Our target is glutaredoxin-1 from Protostomia.

Target sequence: MNSKAFVDGLIKSNKVVVFSKSYCPYCHKAKAALETQNLKPGAMEWLEIENRPDCNEIQDYLQSITGGRSVPRVFINQKFFGGGDDTAAAAKNGKLAQLLKEAGAV

Starting nanobody, numbered sequentially along the chain: EVQLVESGGGLVQAGGSLRLSCAASGSPVSDYWVGWYRQAPGKQRVVVASIFDDDLILYSNSVKGRFTISRDNAKNTVYLQMNSLKPEDTAVYYCWLLSLSGTQYWGQGTQVTVSS

Predicted structure:
């Protein structure tokens, strides 16, 4: 019911936010990619949503603001960045490092 | 049941090299995303290197240019070549496999100690 406020609040308050499910391999791919970047302590909020009673509502809201309901949904500096493949590609080509520096996350 | 056994760790002087091996049994490594993690004393386990789909290879910023991950599917083995070793590379190194269903497998770890 308050999934909009919850999701928007996390995105607004954190330099990096990832909405994830613990069994999803693409979430592990995103996590590995982000961990290559030596994030500052506390820079990333990592939320596993699969056991939350509001999981479906969170995913519906994420779909409305990102165009996709799948996980991971990675937000950097209050903006949707991408999913697991986007994050891994950006780690390889240096874009992820640039965005994280601009966000103050490294 | 997938089992992973790391080897190749040890004591080495700064500037030296080591090659870590991860022998897998129970399933082909080619079916998995693979990687190496490390855990230094008092710190969390963090990724060092990984191989994802179609040769997408990622390295942590701290090891780029010095470490190389590879795999040999015929030997069912994942490697980490570590060159130009520094004391800050001292850690237990863990082999990691991830299935596309989300199951993770970890080895027991192998100690690498780099003295100055």
């Amino acid at each position: 019911m308050n999934s909009k406020a919850f999701v928007d609040g996390l995105i607004k308050s954190n330099k990096v936010v990832v909405f994830s499910k613990s069994y999803c391999p693409y979430c592990h791919k995103a996590k590995a990619a982000l961990e290559t970047q030596n994030l500052k302590p506390g820079a990333m909020e990592w939320l596993e949503i699969e056991n939350r009673p509001d999981c479906n509502e969170i995913q519906d809201y994420l779909q409305s603001i990102t165009g996709g309901r799948s996980v991971p949904r990675v937000f950097i500096n209050q903006k949707f960045f991408g999913g697991g493949d986007d994050t891994a590609a950006a780690a390889k080509n240096g874009k992820l490092a640039q965005l994280l520096k601009e966000a103050g996350a490294v | 049941e997938v089992q992973l056994v790391e080897s190749g760790g040890g004591l080495v002087q700064a500037g030296g090299s080591l090659r870590l091996s991860c022998a897998a049994s129970g399933s082909p490594v080619s079916d998995y995303w693979v990687g190496w993690y490390r855990q230094a004393p008092g710190k969390q386990r963090v990724v060092v290197a990984s191989i994802f789909d179609d040769d997408l290879i990622l390295y942590s910023n701290s090891v780029k240019g010095r470490f190389t991950i590879s795999r040999d599917n015929a030997k069912n083995t994942v490697y980490l070549q570590m060159n130009s070793l520094k004391p800050e590379d001292t850690a237990v190194y863990y082999c990691w496999l991830l299935s596309l269903s989300g199951t993770q497998y970890w080895g027991q770890g192998t100690q690498v100690t780099v003295s100055s």

Nothing here is measured at the bench: every structure and every effect on binding is a model's prediction.

## Mutant 1

We begin with Trp33Asn/Leu58Val. The binder's Trp33, in CDR1, lies against the target's Pro25, Tyr26 and Lys29, while Leu58, in CDR2, nestles among the target's Ala33, Ala88, Ala91 and Lys92. The computed call: far worse. No reliable complex emerges, perhaps because both replacements remove nonpolar surface. The starting sequence remains our working design.

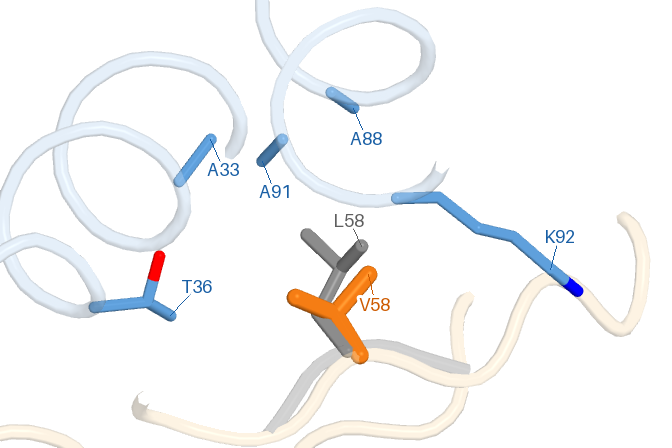
Leu58Val, overlaid on the earlier pose near Ala33, Ala88, Ala91 and Lys92, with the old side chain gray, the new one orange and target residues blue. Dashes in these pictures mark polar contacts in a single prediction; a bond that most other predictions lack is treated as absent in the text.

## Mutant 2

Next is Leu56His/Leu100Ile/Gly102Glu. Leu56 rests on the target's Lys92. In CDR3, Leu100 grazes the target's Pro25, and Gly102 skims Tyr23, Pro25 and His28. What this produces in the model is far weaker binding, with no trustworthy pose. Histidine may be too polar, or glutamate may crowd a space that suits glycine.

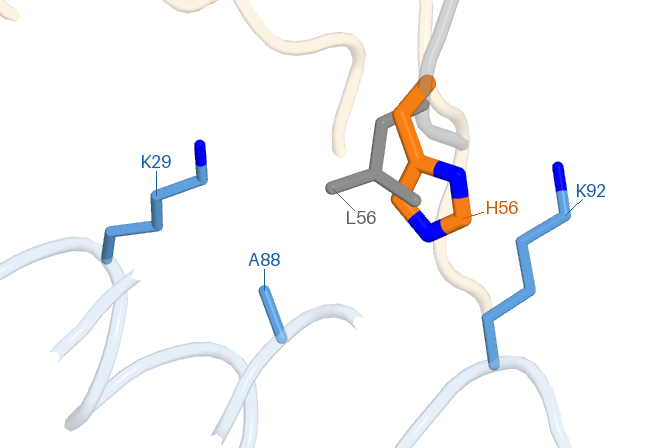
Leu56His, overlaid on the earlier pose near the target's Lys29, Ala88 and Lys92.

## Mutant 3

Tyr59Leu/Ser99Ile changes two peripheral residues, which only brush the target's Thr36 and Pro25, respectively. In silico, the pair should lower affinity sharply, and the binder's placement becomes uncertain. Such light contacts don't explain the loss; possibly these side chains help shape the binder's own loops.

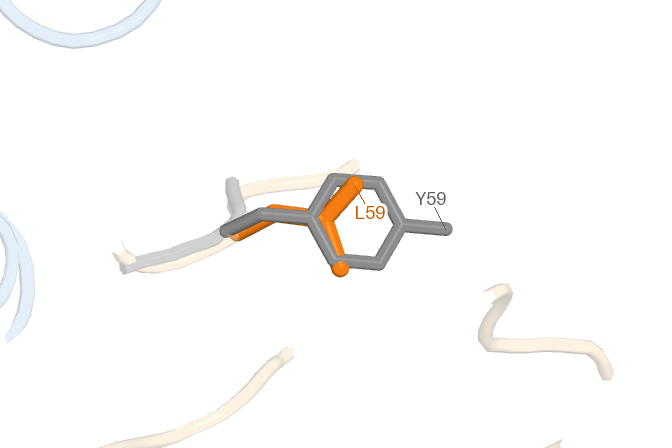
Tyr59Leu, overlaid on the earlier pose, with no target residue close enough to draw.

## Mutant 4

Now take Leu56Trp/Gln104Arg. Leu56 leans on the target's Lys92, and Gln104, in CDR3, on its His28. The predicted consequence for complex formation is a loss. We have no dependable pose to inspect, but tryptophan may be too bulky, and arginine brings positive charge toward a lysine-bearing face.

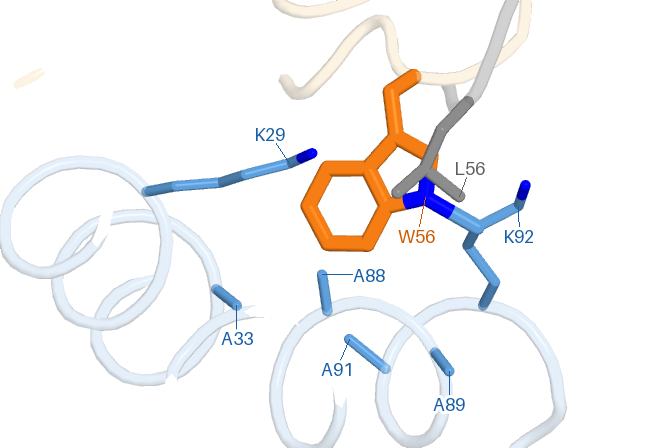
Leu56Trp, with target residues including Lys29, Ala88, Ala89 and Lys92.

## Mutant 5

Tyr59Thr/Leu100Tyr removes one ring and adds another, where the old residues lightly touch the target's Thr36 and Pro25. The model's call: worse, with no settled binding mode. Again the contacts say little, though this is another setback in which position 59 loses its aromatic ring.

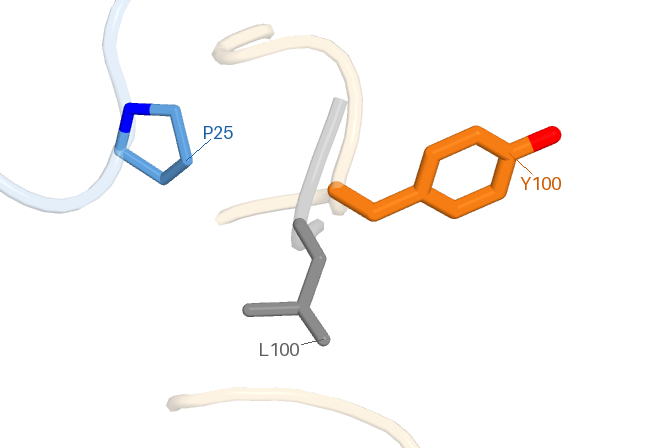
Leu100Tyr, overlaid on the earlier pose beside the target's Pro25.

## Mutant 6

Consider Phe52Asp/Ser101Val. Phe52, in CDR2, presses against the target's Lys29, and Ser101 just reaches its Tyr23 and Pro25. What we get is much weaker predicted binding and no credible pose. An acid near lysine sounds attractive, but lysine also has a long hydrocarbon stem, which a ring probably covers better.

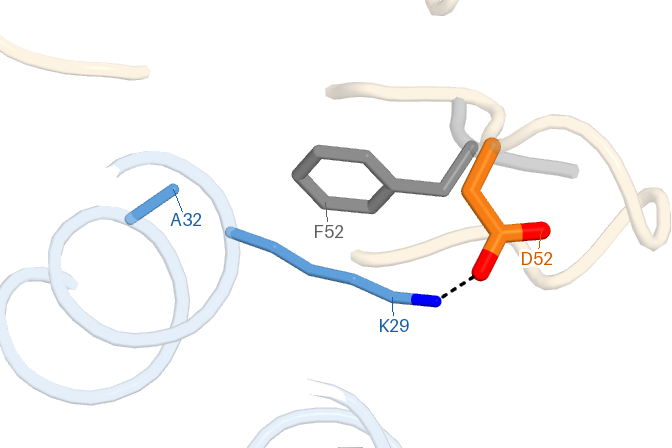
Phe52Asp, with the target's Lys29 and Ala32.

## Mutant 7

With Trp33Met/Leu58Glu we return to the binder residues covering the target's Pro25, Tyr26 and Lys29, and its cluster of alanines. By computation, affinity should fall steeply. The complex is no longer well defined. Methionine lacks tryptophan's broad face, and burying glutamate among methyl groups is likely costly; either could be responsible.

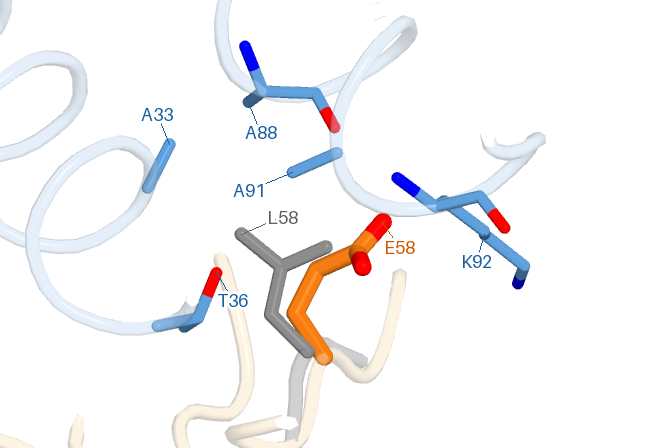
Leu58Glu, overlaid on the earlier pose near the target's Ala33, Ala88, Ala91 and Lys92.

## Mutant 8

Leu58Phe/Ser101Val puts a ring where leucine meets the target's alanines, and valine where serine skims its Tyr23 and Pro25. For complex formation, the forecast is a heavy loss, without a convincing pose. Phenylalanine may overfill the site, but Ser101Val also appeared in mutant 6, so it is a suspect too.

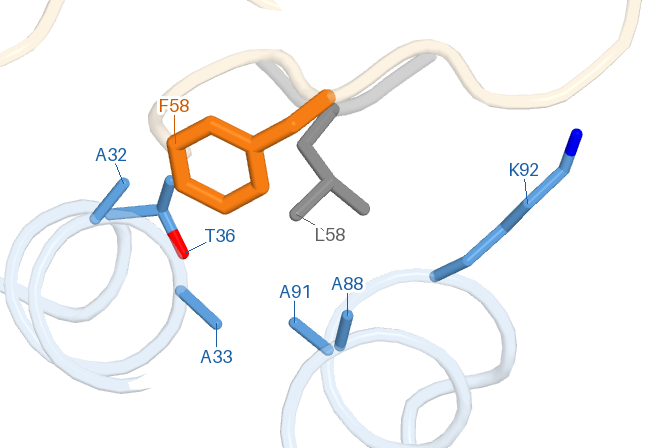
Leu58Phe, overlaid on the earlier pose near the target's Ala33, Thr36, Ala88 and Ala91.

## Mutant 9

Leu58Phe/Tyr59Lys pairs the same ring at the target's alanine cluster with a replacement for the tyrosine that brushes its Thr36. The predicted call: far worse. The model cannot place the binder securely. Crowding at 58 remains plausible, although the lost ring at 59 clouds that reading.

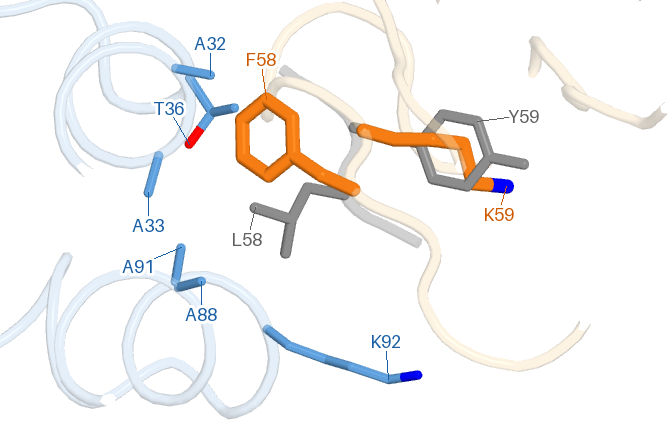
Leu58Phe/Tyr59Lys, overlaid on the earlier pose near the target's Ala33, Thr36, Ala91 and Lys92.

## Mutant 10

Here is Asp55Pro/Ile57Asn/Gly102Thr. Asp55 and Ile57, both in CDR2, graze the target's Lys92, and Gly102 skims its Tyr23, Pro25 and His28. What the trio yields is far weaker modelled binding, with no reliable pose. Adding proline and removing glycine both restrict the backbone, so loop shape may be the trouble.

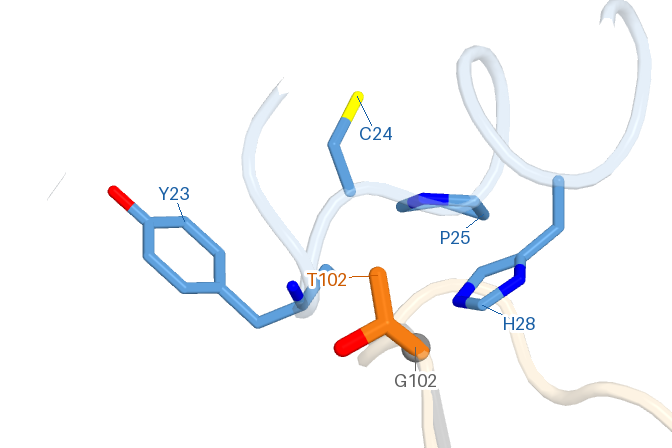
Gly102Thr, overlaid on the earlier pose near the target's Tyr23, Cys24, Pro25 and His28.

## Mutant 11

Ile57Trp/Leu58Tyr/Leu98Phe introduces three aromatics. Ile57 brushes the target's Lys92, Leu58 sits among its alanines, and Leu98, in CDR3, rests on its Pro25 and His28. In silico, affinity should drop a long way. No dependable complex forms, and the added bulk may simply hold the surfaces apart.

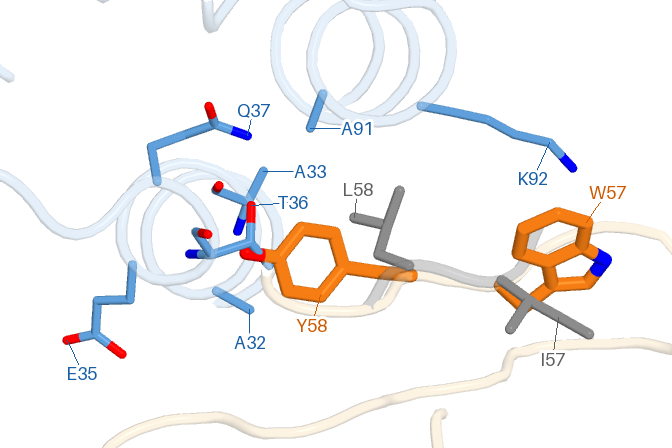
Ile57Trp/Leu58Tyr, overlaid on the earlier pose near target residues including Ala33, Thr36, Ala91 and Lys92.

## Mutant 12

Now Leu56Phe/Tyr59Phe, where the leucine lies on the target's Lys92 and the tyrosine brushes its Thr36. The expected consequence for the complex is a gain, and this becomes the working design.

Phe56 keeps Lys92 and also reaches Ala88, while Phe59 still only grazes Thr36. The extra nonpolar contact is a likely reason, though the replacements are not tested separately. Given the histidine and tryptophan mutants, position 56 may favor a wholly nonpolar ring of moderate size.

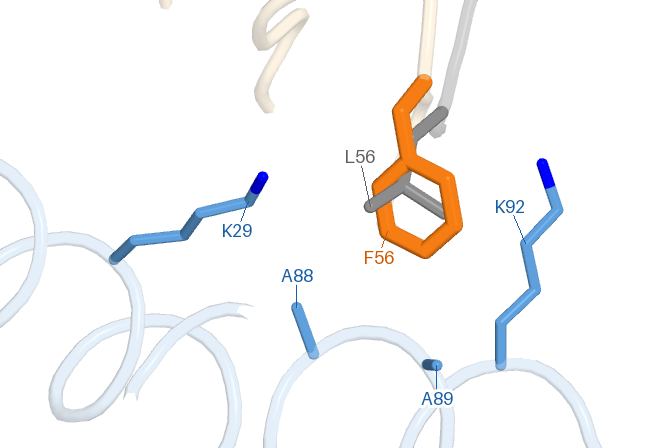
Leu56Phe, with the target's Lys29, Ala88, Ala89 and Lys92.

## Mutant 13

On that background comes Val34Ala/Asp53Glu/Ser99Ala. The binder's Val34, in CDR1, has no steady target contact. Asp53, in CDR2, forms a salt bridge with the target's Lys29 but sits near its like-charged Asp85, and Ser99 grazes its Pro25. The computed call: better, so all three join the working design.

The new residues keep the same contacts, and Leu58 regains packing on the target's Ala91. Glutamate's longer reach might ease the salt bridge, but the contacts don't single out a cause.

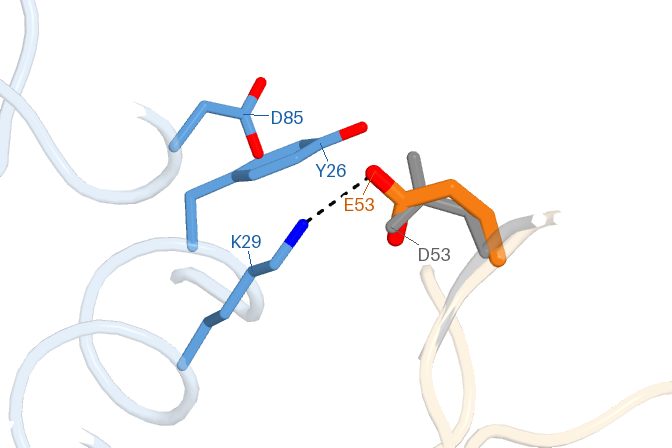
Asp53Glu, with the target's Tyr26, Lys29 and Asp85.

## Mutant 14

Next, Leu58His/Phe59Leu/Ser101Tyr. Leu58 occupies the target's alanine cluster, while Phe59 and Ser101 lightly touch its Thr36 and Tyr23. What results is far weaker predicted binding and an uncertain pose. A polar ring among the alanines and the missing aromatic at 59 are both plausible causes. We keep mutant 13.

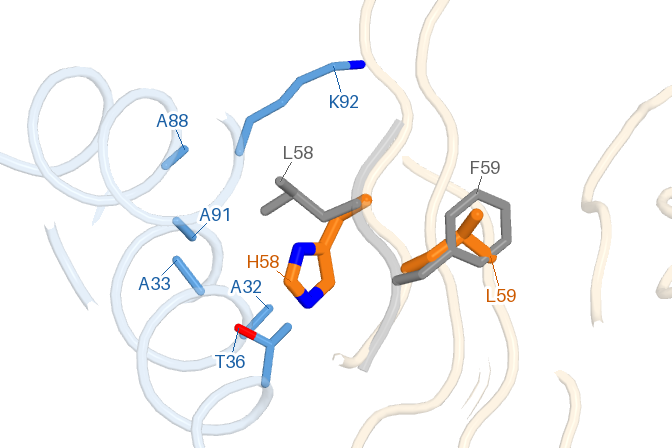
Leu58His/Phe59Leu, overlaid on the earlier pose near the target's Ala33, Thr36, Ala88 and Ala91.

## Mutant 15

We turn to Ile57Lys/Leu100Met. In the working design, Ile57 makes a backbone hydrogen bond to the target's Lys92, and Leu100 now sits firmly on its Pro25. In silico, the pair should raise affinity, and we carry both forward.

Lys57 loses that hydrogen bond and only grazes Lys92, but Met100 spans both Pro25 and Tyr26. Its flexible, unbranched chain may fit those rings better, though lysine could contribute too.

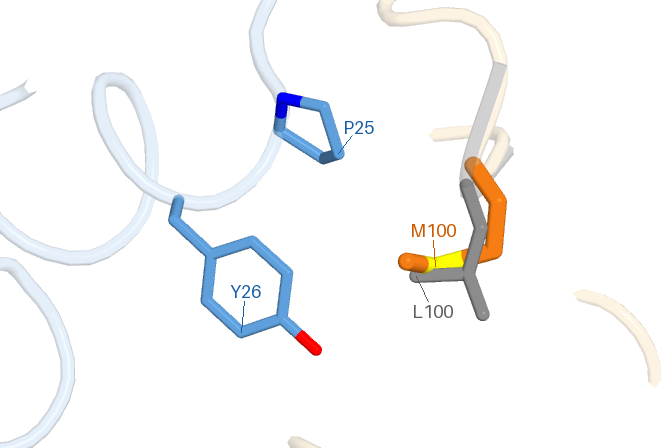
Leu100Met, with the target's Pro25 and Tyr26.

## Mutant 16

Glu53Trp/Phe56Glu/Leu98Asn alters the salt bridge to the target's Lys29, the ring on its Ala88 and Lys92, and the leucine on its Pro25 and His28. The modelled consequence for complex formation is a large loss, with no secure pose. Giving up a charge pair and two hydrophobic contacts together is probably too much.

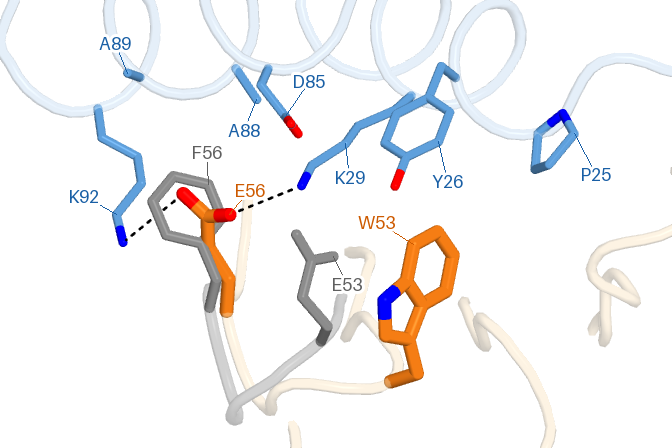
Glu53Trp/Phe56Glu, with target residues including Lys29, Asp85, Ala88 and Lys92.

## Mutant 17

In Phe52Val/Leu58Glu, the old residues cover the target's Lys29 and its alanine cluster. The model's call: far worse, and the binder has no clear placement. Valine is nonpolar but may be too short to cover the lysine, while glutamate again puts charge against a greasy patch.

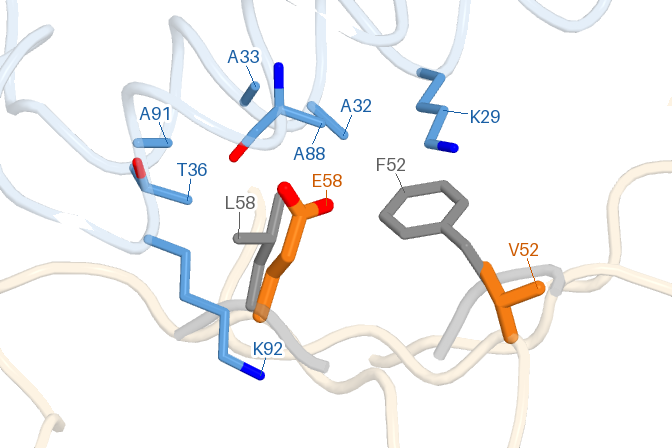
Phe52Val/Leu58Glu, overlaid on the earlier pose near the target's Lys29, Ala33, Ala88 and Lys92.

## Mutant 18

Leu98Val/Met100Trp/Ser101Asn reworks CDR3. Leu98 rests on the target's Pro25 and His28, Met100 on Pro25 and Tyr26, and Ser101 grazes Tyr23. What it produces is essentially unaltered predicted binding, so mutant 15 stays the working design.

Val98 retains only Pro25, Trp100 merely brushes that proline, and Asn101 skims Tyr23 and Pro25. Meanwhile, the binder's Lys57 and Gly102 gain backbone hydrogen bonds to the target's Lys92 and His28, which may offset the lost packing.

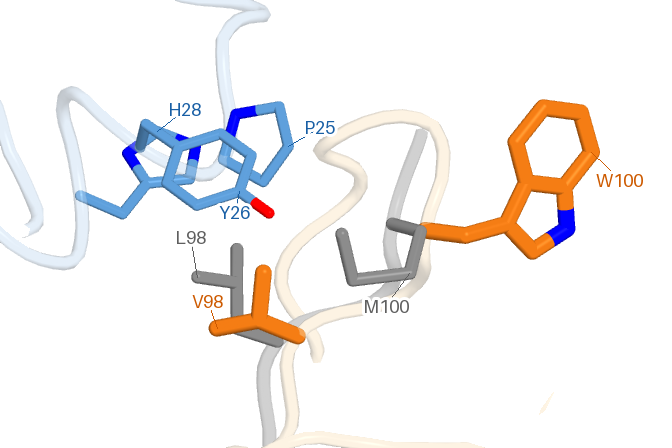
Leu98Val/Met100Trp, with the target's Pro25, Tyr26 and His28.

## Mutant 19

Phe52Thr/Leu58Asp places small polar residues where phenylalanine covers the target's Lys29 and leucine meets its alanines. By computation, affinity should fall sharply, and no trustworthy pose remains. Both replacements shed hydrophobic surface, the likely reason, so neither is kept.

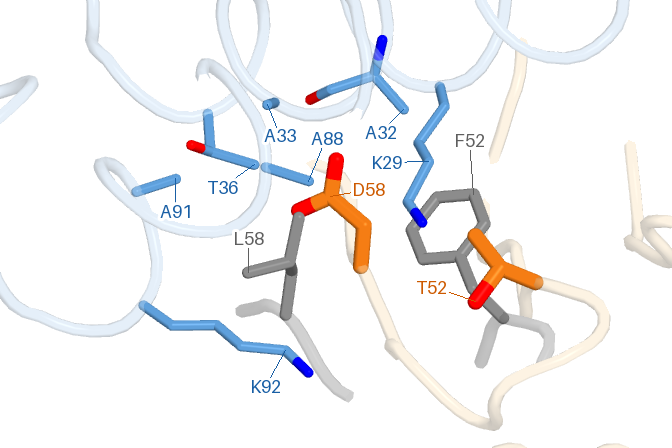
Phe52Thr/Leu58Asp, overlaid on the earlier pose near the target's Lys29, Ala33, Ala88 and Lys92.

## What the target wants

The best design overall is mutant 15, carrying Val34Ala/Asp53Glu/Leu56Phe/Ile57Lys/Tyr59Phe/Ser99Ala/Leu100Met. It is predicted to bind far better than the start, with a confidently modelled interface.

Final sequence: EVQLVESGGGLVQAGGSLRLSCAASGSPVSDYWAGWYRQAPGKQRVVVASIFEDDFKLFSNSVKGRFTISRDNAKNTVYLQMNSLKPEDTAVYYCWLLAMSGTQYWGQGTQVTVSS

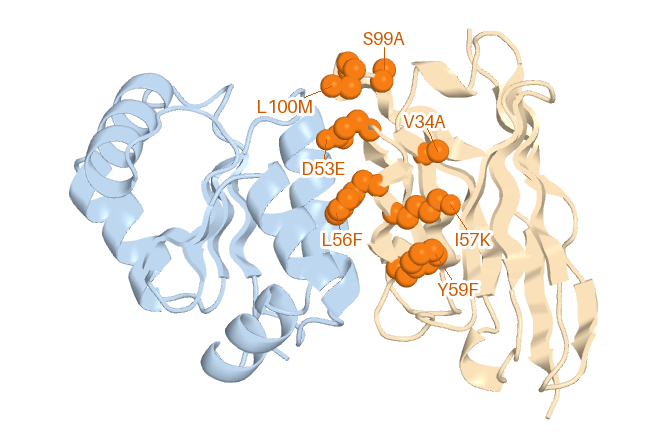
The whole final complex, with the target pale blue, the binder pale orange and the side chains that differ from the start as orange spheres.

So what do the predictions favor on this largely helical face? First, they favor keeping the binder's Leu58 against the target's Ala33, Ala88, Ala91 and Lys92. Every mutant that changes it, to something smaller, aromatic or acidic, fares far worse, although each carries other replacements too.

Second, they favor surrounding the target's Lys29 with the binder's Trp33 and Phe52, plus an acid at 53 for the salt bridge. That acid still lies near the target's Asp85.

Third, they favor well-fitted nonpolar side chains nearby: phenylalanine at 56 over the target's Ala88 and Lys92, methionine at 100 over Pro25 and Tyr26, and leucine at 98 over Pro25 and His28, though this CDR3 patch tolerates some change. The binder's Gln104 also rests on His28. In its framework, left unchanged throughout, Val47, Ser60 and Asn61 hold the target's stretch from Glu35 to Gln37, with a backbone hydrogen bond between Asn61 and Thr36.

As for what to avoid, the predictions argue against charge or extra bulk in the alanine cluster, shrinking the rings at 33 and 52, and, more tentatively, losing the aromatic at 59 or the glycine at 102.